Reshaping a minibinder against a PRC-barrel domain

The surface this binder covers is a patch of strands and neighbouring loops on a PRC-barrel domain-containing protein from Capillimicrobium parvum. Valine, proline and tryptophan side chains lie there among polar and charged ones, and the 93-residue binder meets them with its second and third helices. All the structures and effects here come from a structure prediction model, so real binding may differ.

Target sequence: MVVSQRHREWIGHRVDDQHGVRIGTVEEVFIDPETTLTWILVAMGRFTRRHTLVPVRDVVPGDSRLWMPIERSDVTSAPRATGRDAWQRGSFRSLLYRHYGLTGLPRRRGASAATAS

Starting binder: MKEKLRKKLQEVLEKLRKLFKKKNSKAMDEALSFLEKLVGDFESVEELEKRADRYFNIMDRLIKEKGWEDLEEEYKKLREEFEKLIEEYKKEQ

Co-folded model of the target and the binder:
């Protein structure tokens, strides 16, 4: 995943679940070049800032708040990011896509360049 | 049959958009846009039902937070109509 140039204004916004329960704050916005899906890096907690990636596909942006059409428990049970490099690993991204039910999206891995010519 | 459901649901969403148009809420506009896209693109009625419920829950919360009590009765009627159309379609299957 790479840093997205879109949605930069979301950084610092509060993120809530569908019931208005606070999940965290947007720290960064990424795009996955293989699926073109945008992901937000959400910082959670006060003492030890845990980080998780949440897919934008289902985000409702408001004034200074993002609304997720999910429950906070779906986010807290997602694969945990143990540093900024975690989402560069294909196995970690696969776990995220599976957790959020996004495995049906088209992927542009490797072989398509050989057949396009 | 699925196209009949899609068209009826789109009519309900048009009424919802008209209902909230004067409030000029960016969050409500985005929630309605996601619902419109979902209704236009769905393959599974079960997936449609699940995802639509989530957006309606956000809309419920927006109405409460903004204090739009004047629209609440009509909103609930339209939400119920949406849900009933899906239920009726499922009974025919």
């Amino acid at each position: 995943m790479v840093v997205s140039q879109r949605h930069r204004e979301w950084i610092g916004h509060r993120v809530d679940d569908q019931h208005g329960v606070r999940i965290g704050t947007v720290e960064e916005v990424f795009i996955d070049p293989e699926t073109t899906l945008t992901w937000i890096l959400v910082a959670m907690g006060r003492f030890t800032r845990r980080h998780t990636l949440v897919p934008v596909r289902d985000v409702v942006p408001g004034d200074s708040r993002l609304w997720m059409p999910i429950e906070r428990s779906d986010v807290t049970s997602a694969p945990r990011a143990t540093g900024r490099d975690a989402w560069q690993r294909g196995s970690f991204r696969s776990l995220l896509y599976r957790h959020y039910g996004l495995t049906g999206l088209p992927r542009r891995r490797g072989a398509s360049a050989a057949t396009a010519s | 049959m699925k196209e009949k459901l899609r068209k009826k649901l789109q009519e309900v969403l048009e009424k919802l958009r008209k209902l909230f148009k004067k409030k000029n809420s960016k969050a409500m506009d985005e929630a309605l846009s996601f619902l419109e896209k979902l209704v236009g693109d769905f393959e599974s009625v079960e997936e449609l039902e699940k995802r639509a419920d989530r957006y309606f829950n956000i809309m419920d919360r927006l109405i409460k937070e903004k204090g739009w009590e004047d629209l609440e009765e009509e909103y609930k009627k339209l939400r119920e109509e949406f849900e009933k159309l899906i239920e009726e379609y499922k009974k025919e299957q």

Each mutant is built on the current lead, meaning the best design so far, and is compared with it.

1. The first mutant has glycine in place of Ala31 and aspartate in place of Arg61. In the starting binder, Ala31 on helix 2 rests against the target's Val60, and Arg61 on helix 3 lies over the target's Gly20 and Trp67. Following these changes, the binder is predicted to bind more weakly. The model cannot place it reliably, so there are no new contacts to read. Glycine removes a methyl group and tends to loosen a helix, while aspartate puts a negative charge near an aromatic ring. Either could be responsible.

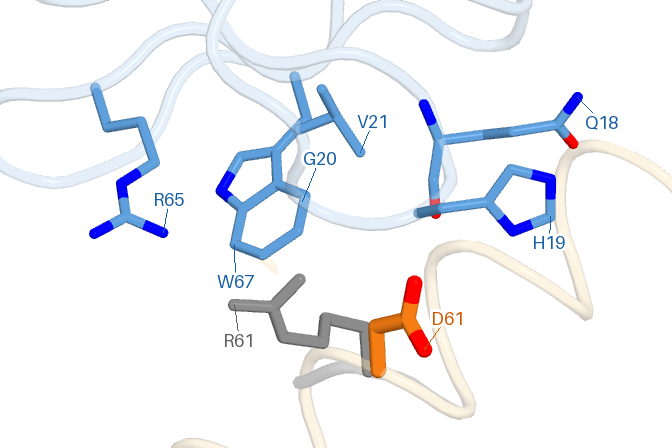
Aspartate in place of Arg61, overlaid on the earlier pose near the target's Gly20 and Trp67, with the old side chain gray, the new one orange and target residues blue. The close-ups each come from a single predicted structure, whose polar contacts are dashed; the text follows the consensus of the predictions, so the two can differ.

2. Here glycine in place of Ala31 is paired with tryptophan in place of Glu65. Ala31 touches the target's Val60, while Glu65, on helix 3, forms a salt bridge with the target's Arg65 and leans on its Trp67. With this pair, the modelled binder holds the target less firmly, and its position is uncertain. Tryptophan cannot supply the charge for that salt bridge, but the glycine may be costly too.

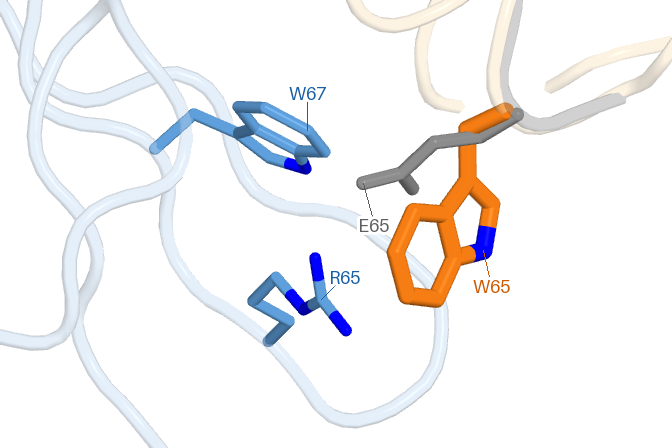
Tryptophan in place of Glu65, overlaid on the earlier pose beside the target's Arg65 and Trp67.

3. This mutant has lysine in place of Ala27, glutamate in place of Arg54 and phenylalanine in place of Tyr55. Ala27, on helix 2, only grazes the target's Val60, Pro61 and Gly62. On helix 3, Arg54 lies against the target's Gln18 and Pro69, and Tyr55 hydrogen bonds to its Asp58 while covering Val60 and Pro69. The short version: binding is predicted to be worse. No dependable arrangement emerges, and the effects of a longer side chain, a reversed charge and a missing hydroxyl cannot be separated.

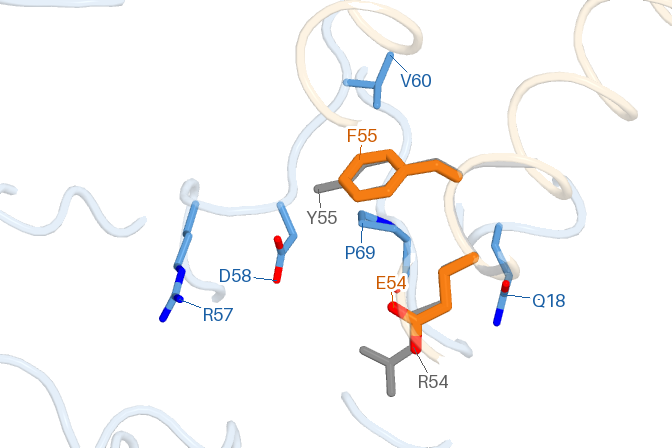
Phenylalanine in place of Tyr55 and glutamate in place of Arg54, overlaid on the earlier pose near the target's Gln18, Asp58, Val60 and Pro69.

4. Glycine in place of Ala31, the neighbour of the target's Val60, now comes with histidine in place of Asn57, a helix 3 residue that hydrogen bonds to the target's Gln18. For this mutant, the computed result is a loss in binding relative to the current lead, with no trustworthy docking. A histidine ring may not reproduce the geometry of the amide. Gly31 is also common to three weaker mutants, which makes it a suspect, although it never appears alone.

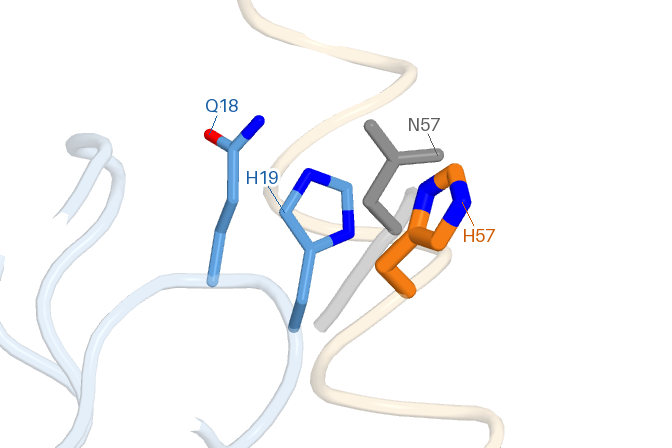
Histidine in place of Asn57, next to the target's Gln18 and His19.

5. The changes here are valine in place of Lys26, which brushes the target's Pro61 from helix 2, and serine in place of Asn57, the partner of the target's Gln18. With both present, predicted binding is weaker than for the current lead. The complex is again too uncertain to inspect. Serine may be too short to reach Gln18, and together with the histidine result this hints that asparagine's particular shape matters. Valine is also a poorer helix former than lysine.

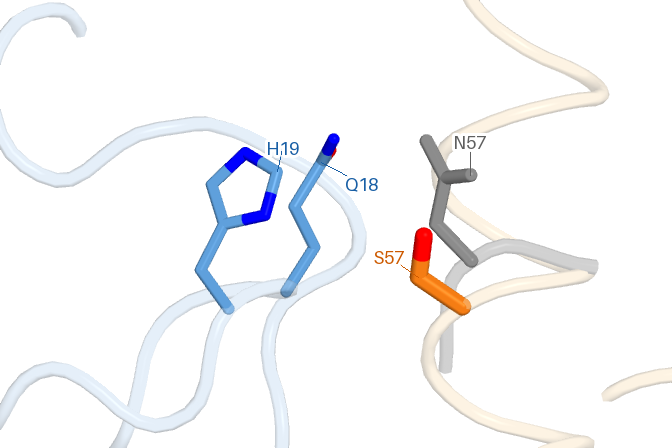
Serine in place of Asn57, next to the target's Gln18 and His19.

6. Next come alanine in place of Arg54, which contacts the target's Gln18 and Pro69, and asparagine in place of Arg61, which contacts its Gly20 and Trp67. Following these changes, the binder is predicted to bind much more strongly, and this mutant becomes the current lead. Ala54 still touches Gln18 and Pro69. Asn61 stays against Trp67 and adds a hydrogen bond to the backbone of Gln18. Elsewhere, the binder's Ile58 reaches the target's Met68 and its Glu65 hydrogen bonds to the target's Ser64, while its Tyr55 leaves Val60. Shedding two long, flexible side chains plausibly lets helix 3 sit more snugly, though the credit belongs to the pair.

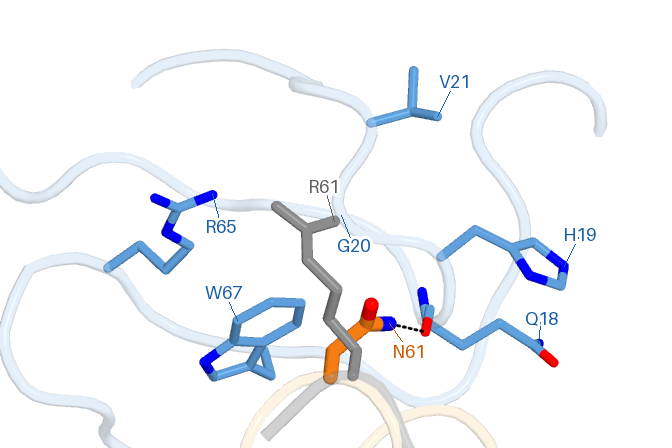
Asparagine in place of Arg61, among the target's Gln18, His19, Gly20 and Trp67.

7. This mutant carries leucine in place of Ala27, at the fringe of the target's Val60 to Gly62 stretch, and tyrosine in place of Ala54, which sits on the target's Gln18 and Pro69. With these, the modelled binder holds the target far less firmly and finds no reliable placement. Both changes add bulk where there was only a methyl group, so crowding at either site is a reasonable guess.

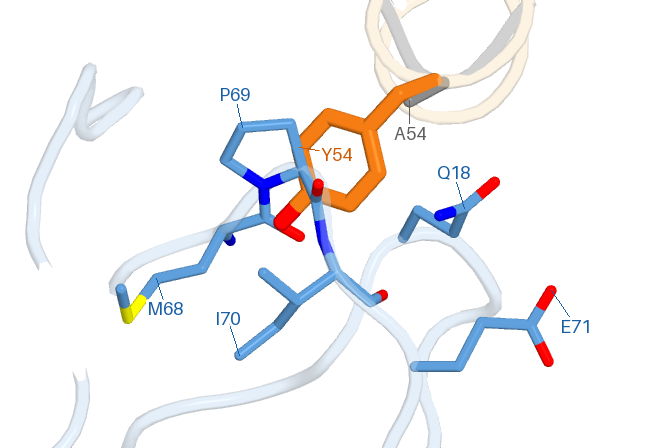
Tyrosine in place of Ala54, overlaid on the earlier pose near the target's Gln18, Met68 and Pro69.

8. On helix 2, threonine goes in place of Ala27 and asparagine in place of Phe34. Ala27 has only glancing contact with the target, whereas the Phe34 ring covers the target's Asp58, Val59 and Val60. In short, the prediction is better binding, and both changes pass into the current lead. Thr27 settles against the target's Gly62, and Asn34 hydrogen bonds to the backbone of Asp58 and Val59. The binder's Tyr55 returns to Val60, and its Glu65 trades the target's Ser64 for Arg65. The contact with Met68 goes, as does a salt bridge from the binder's Lys66 to the target's Asp63. Exposed backbone offers polar groups that an amide can satisfy and a phenyl ring cannot, which may explain the gain, along with the threonine's closer fit.

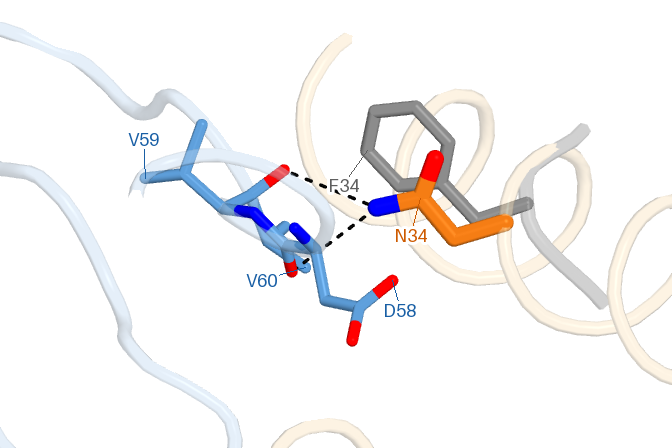
Asparagine in place of Phe34, beside the target's Asp58, Val59 and Val60.

9. Now the binder has glutamate in place of Arg51 and serine in place of Glu65. Arg51, on helix 3, forms a salt bridge with the target's Asp58 but also sits near the like charge of the target's Arg57. Glu65 pairs with the target's Arg65. The computed result for this mutant is a large loss in binding relative to the current lead, with no credible binding geometry. Neither salt bridge can survive, and any attraction between Glu51 and Arg57 is probably outweighed by that loss and by repulsion from Asp58.

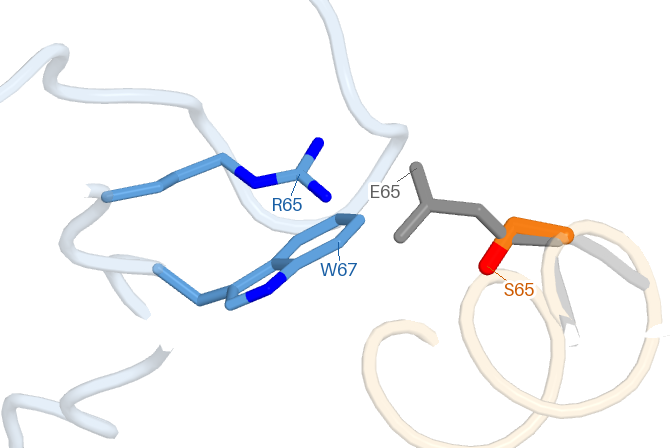
Serine in place of Glu65, overlaid on the earlier pose beside the target's Arg65 and Trp67.

10. This mutant puts serine in place of Asn34, which bonds to the backbone of the target's Asp58 and Val59, and tryptophan in place of Arg51, which pairs with the Asp58 side chain. With these in place, predicted binding is much weaker than for the current lead. The binder shifts, and neither new residue keeps a lasting contact. Its Ala31 also leaves the target's Val60, and its Tyr55 loses the hydrogen bond to Asp58. Releasing both the backbone and the side chain of Asp58 seems to unmoor this end of the interface.

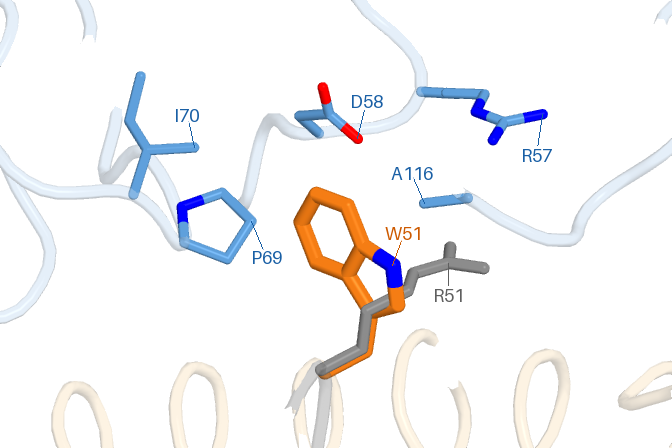
Tryptophan in place of Arg51, shown with the target's Arg57, Asp58 and Pro69.

11. The changes are glutamate in place of Lys4 on helix 1, with lysine in place of Glu49 and serine in place of Asp53 on helix 3. The first two have no persistent target contact, and Asp53 just skims the target's Gln18. Following these changes, the binder is expected to bind about as strongly as before, so the current lead stays. Ser53 skims Gln18 in the same way and the other two remain clear of the target, which probably explains why even charge reversals are tolerated.

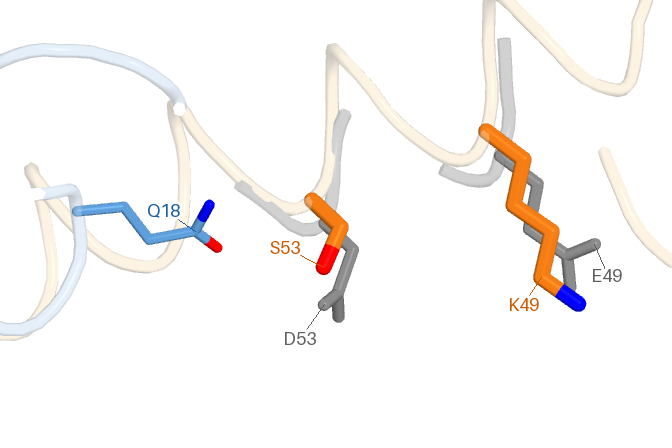
Serine in place of Asp53 and lysine in place of Glu49, shown with the target's Gln18.

12. Here we have tyrosine in place of Arg51, the partner of the target's Asp58, and valine in place of Ile58. The binder's Ile58 nestles among the target's Gln18, Trp67 and Pro69 and has a backbone hydrogen bond with Gln18. With this pair, the modelled binder holds the target much less firmly, and no position for it can be trusted. Tyrosine gives up the salt bridge, and valine may underfill the central hydrophobic site.

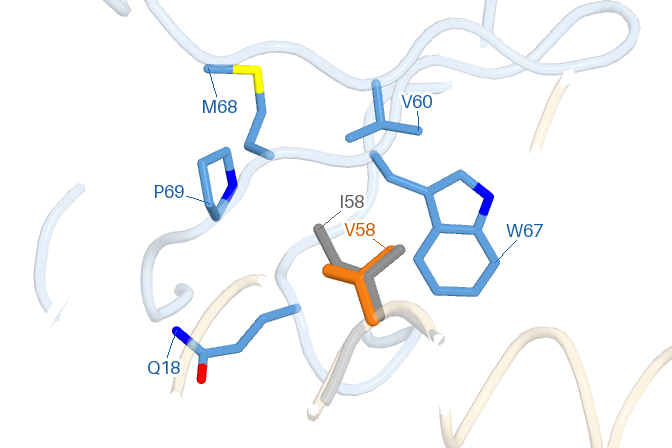
Valine in place of Ile58, overlaid on the earlier pose among the target's Gln18, Val60, Trp67 and Pro69.

13. This mutant has phenylalanine in place of Asn61 and asparagine in place of Glu65. Asn61 bonds to the backbone of the target's Gln18 and touches its His19 and Trp67, while Glu65 pairs with the target's Arg65. The short version: far worse predicted binding. Phe61 keeps only the Trp67 contact, and Asn65 makes no stable one. The binder's Lys66 regains its salt bridge with the target's Asp63, but that and a ring against Trp67 apparently cannot make up for the lost polar contacts.

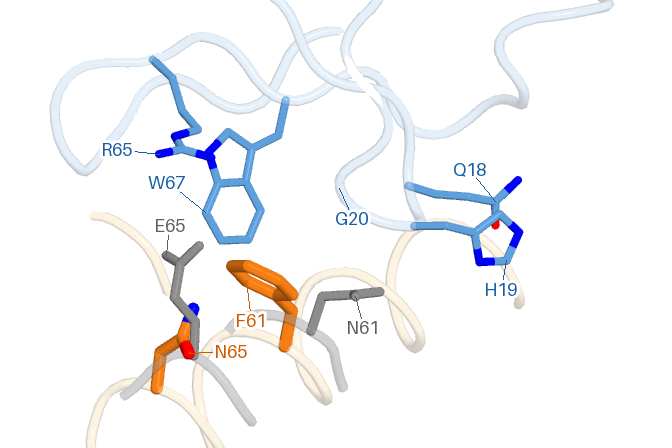
Phenylalanine in place of Asn61 and asparagine in place of Glu65, near the target's Gln18, His19, Arg65 and Trp67.

14. Arginine goes in place of Asn34, which bonds to the backbone of the target's Asp58 and Val59, and asparagine in place of Ala54, which rests on the target's Pro69. The computed outcome is a large loss in binding relative to the current lead. Arg34 keeps the bond to Val59 and lies along Val59 and Pro61, but no longer bonds to Asp58. Asn54 still touches Pro69. The binder's Glu30 picks up the target's Val60, while its Tyr55 comes off Pro69. Larger side chains may disturb the seating of the helices, though these modest shifts do not fully explain so big a drop.

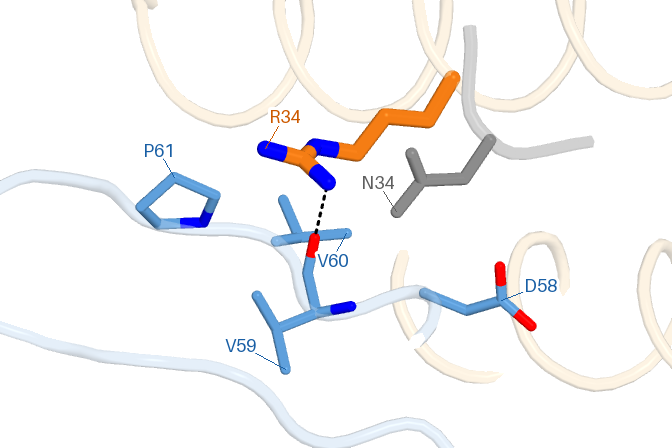
Arginine in place of Asn34, along the target's Asp58, Val59, Val60 and Pro61.

15. This mutant combines valine in place of Ala31, alanine in place of Ile58 and methionine in place of Glu65. The old residues meet, respectively, the target's Val60, its cluster of Gln18, Trp67 and Pro69, and its Arg65. With these in place, binding is predicted to be far weaker than for the current lead, and the model cannot settle on a complex. Crowding at Val60, a cavity beside Trp67 and a missing salt bridge are all plausible causes.

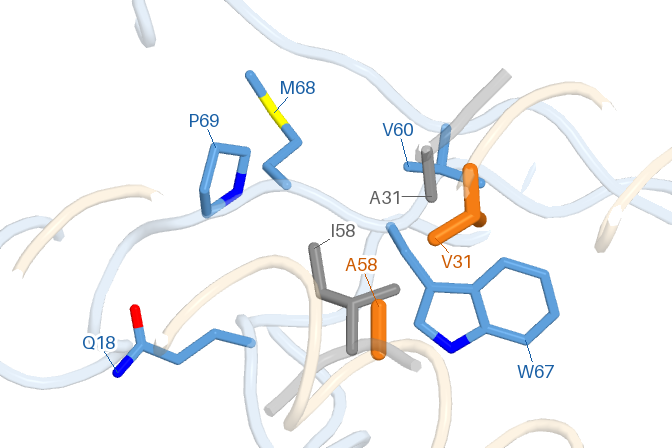
Alanine in place of Ile58 and valine in place of Ala31, overlaid on the earlier pose near the target's Gln18, Val60, Trp67 and Pro69.

16. Here the binder takes glutamate in place of Gln10 on helix 1, glutamate in place of Ser33 on helix 2, and leucine in place of Tyr55. The first two make no regular contact with the target. Tyr55 hydrogen bonds to the side chain and backbone of the target's Asp58 and also touches Val60 and Pro69. Following these changes, the binder is predicted to bind more strongly, and the mutant becomes the current lead. Leu55 simply rests against Asp58, and neither glutamate engages the target. The binder's Asn34 now also presses against Asp58, and its Arg51 against the target's Arg57. A smaller side chain may let these neighbours close in, but the glutamates could contribute through helix stability or overall charge. Tyrosine's hydrogen bonds appear dispensable in this setting.

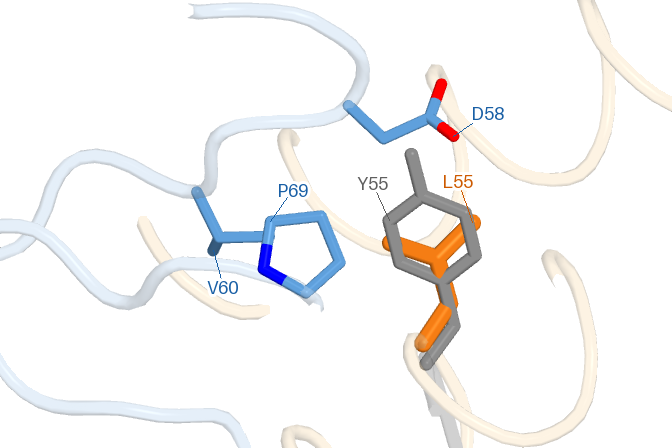
Leucine in place of Tyr55, near the target's Asp58, Val60 and Pro69.

The best design overall is mutant 16, with a confidently modelled interface and much stronger predicted binding than the start. It carries Ala54 and Asn61 from mutant 6, Thr27 and Asn34 from mutant 8, and its own Glu10, Glu33 and Leu55.

Final binder: MKEKLRKKLEEVLEKLRKLFKKKNSKTMDEALENLEKLVGDFESVEELEKRADALFNIMDNLIKEKGWEDLEEEYKKLREEFEKLIEEYKKEQ

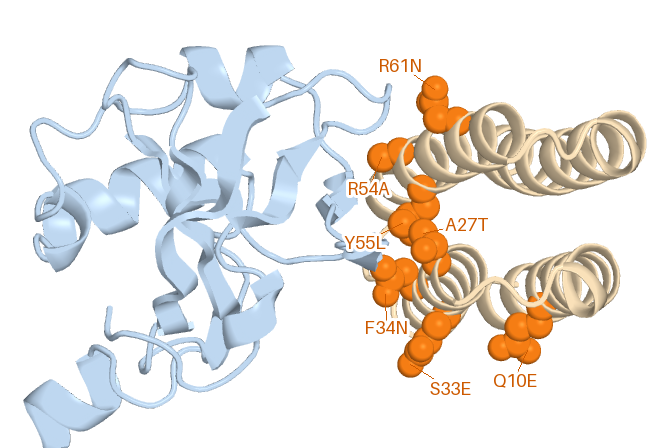
The whole final complex, with the target pale blue, the binder pale orange and side chains that differ from the start as orange spheres.

So what does this target want? Every mutant has several changes, so preferences at single positions are inferences. The predictions favor a compact nonpolar centre, with the binder's Ile58 against the target's Val60, Trp67 and Pro69, Ala31 against Val60, Ala54 against Pro69, and leucine at binder position 55. Around it they favor short amides: the binder's Asn34 for the backbone of the target's Asp58 and Val59, and its Asn57 and Asn61 for Gln18. At the edges, the binder's Thr27 and Glu30 rest on the target's Gly62 and Pro61.

The predictions also favor keeping the salt bridges from the binder's Arg51 to the target's Asp58 and from the binder's Glu65 to the target's Arg65, since every mutant replacing either residue scores as a weaker binder in the model. On the binder, they argue against glycine or valine at 31, shrinking Ile58, long or bulky side chains at 27, 34, 54 and 61, and serine where an asparagine reaches the target. Positions 4, 49 and 53, away from the interface or at its rim, look the most forgiving.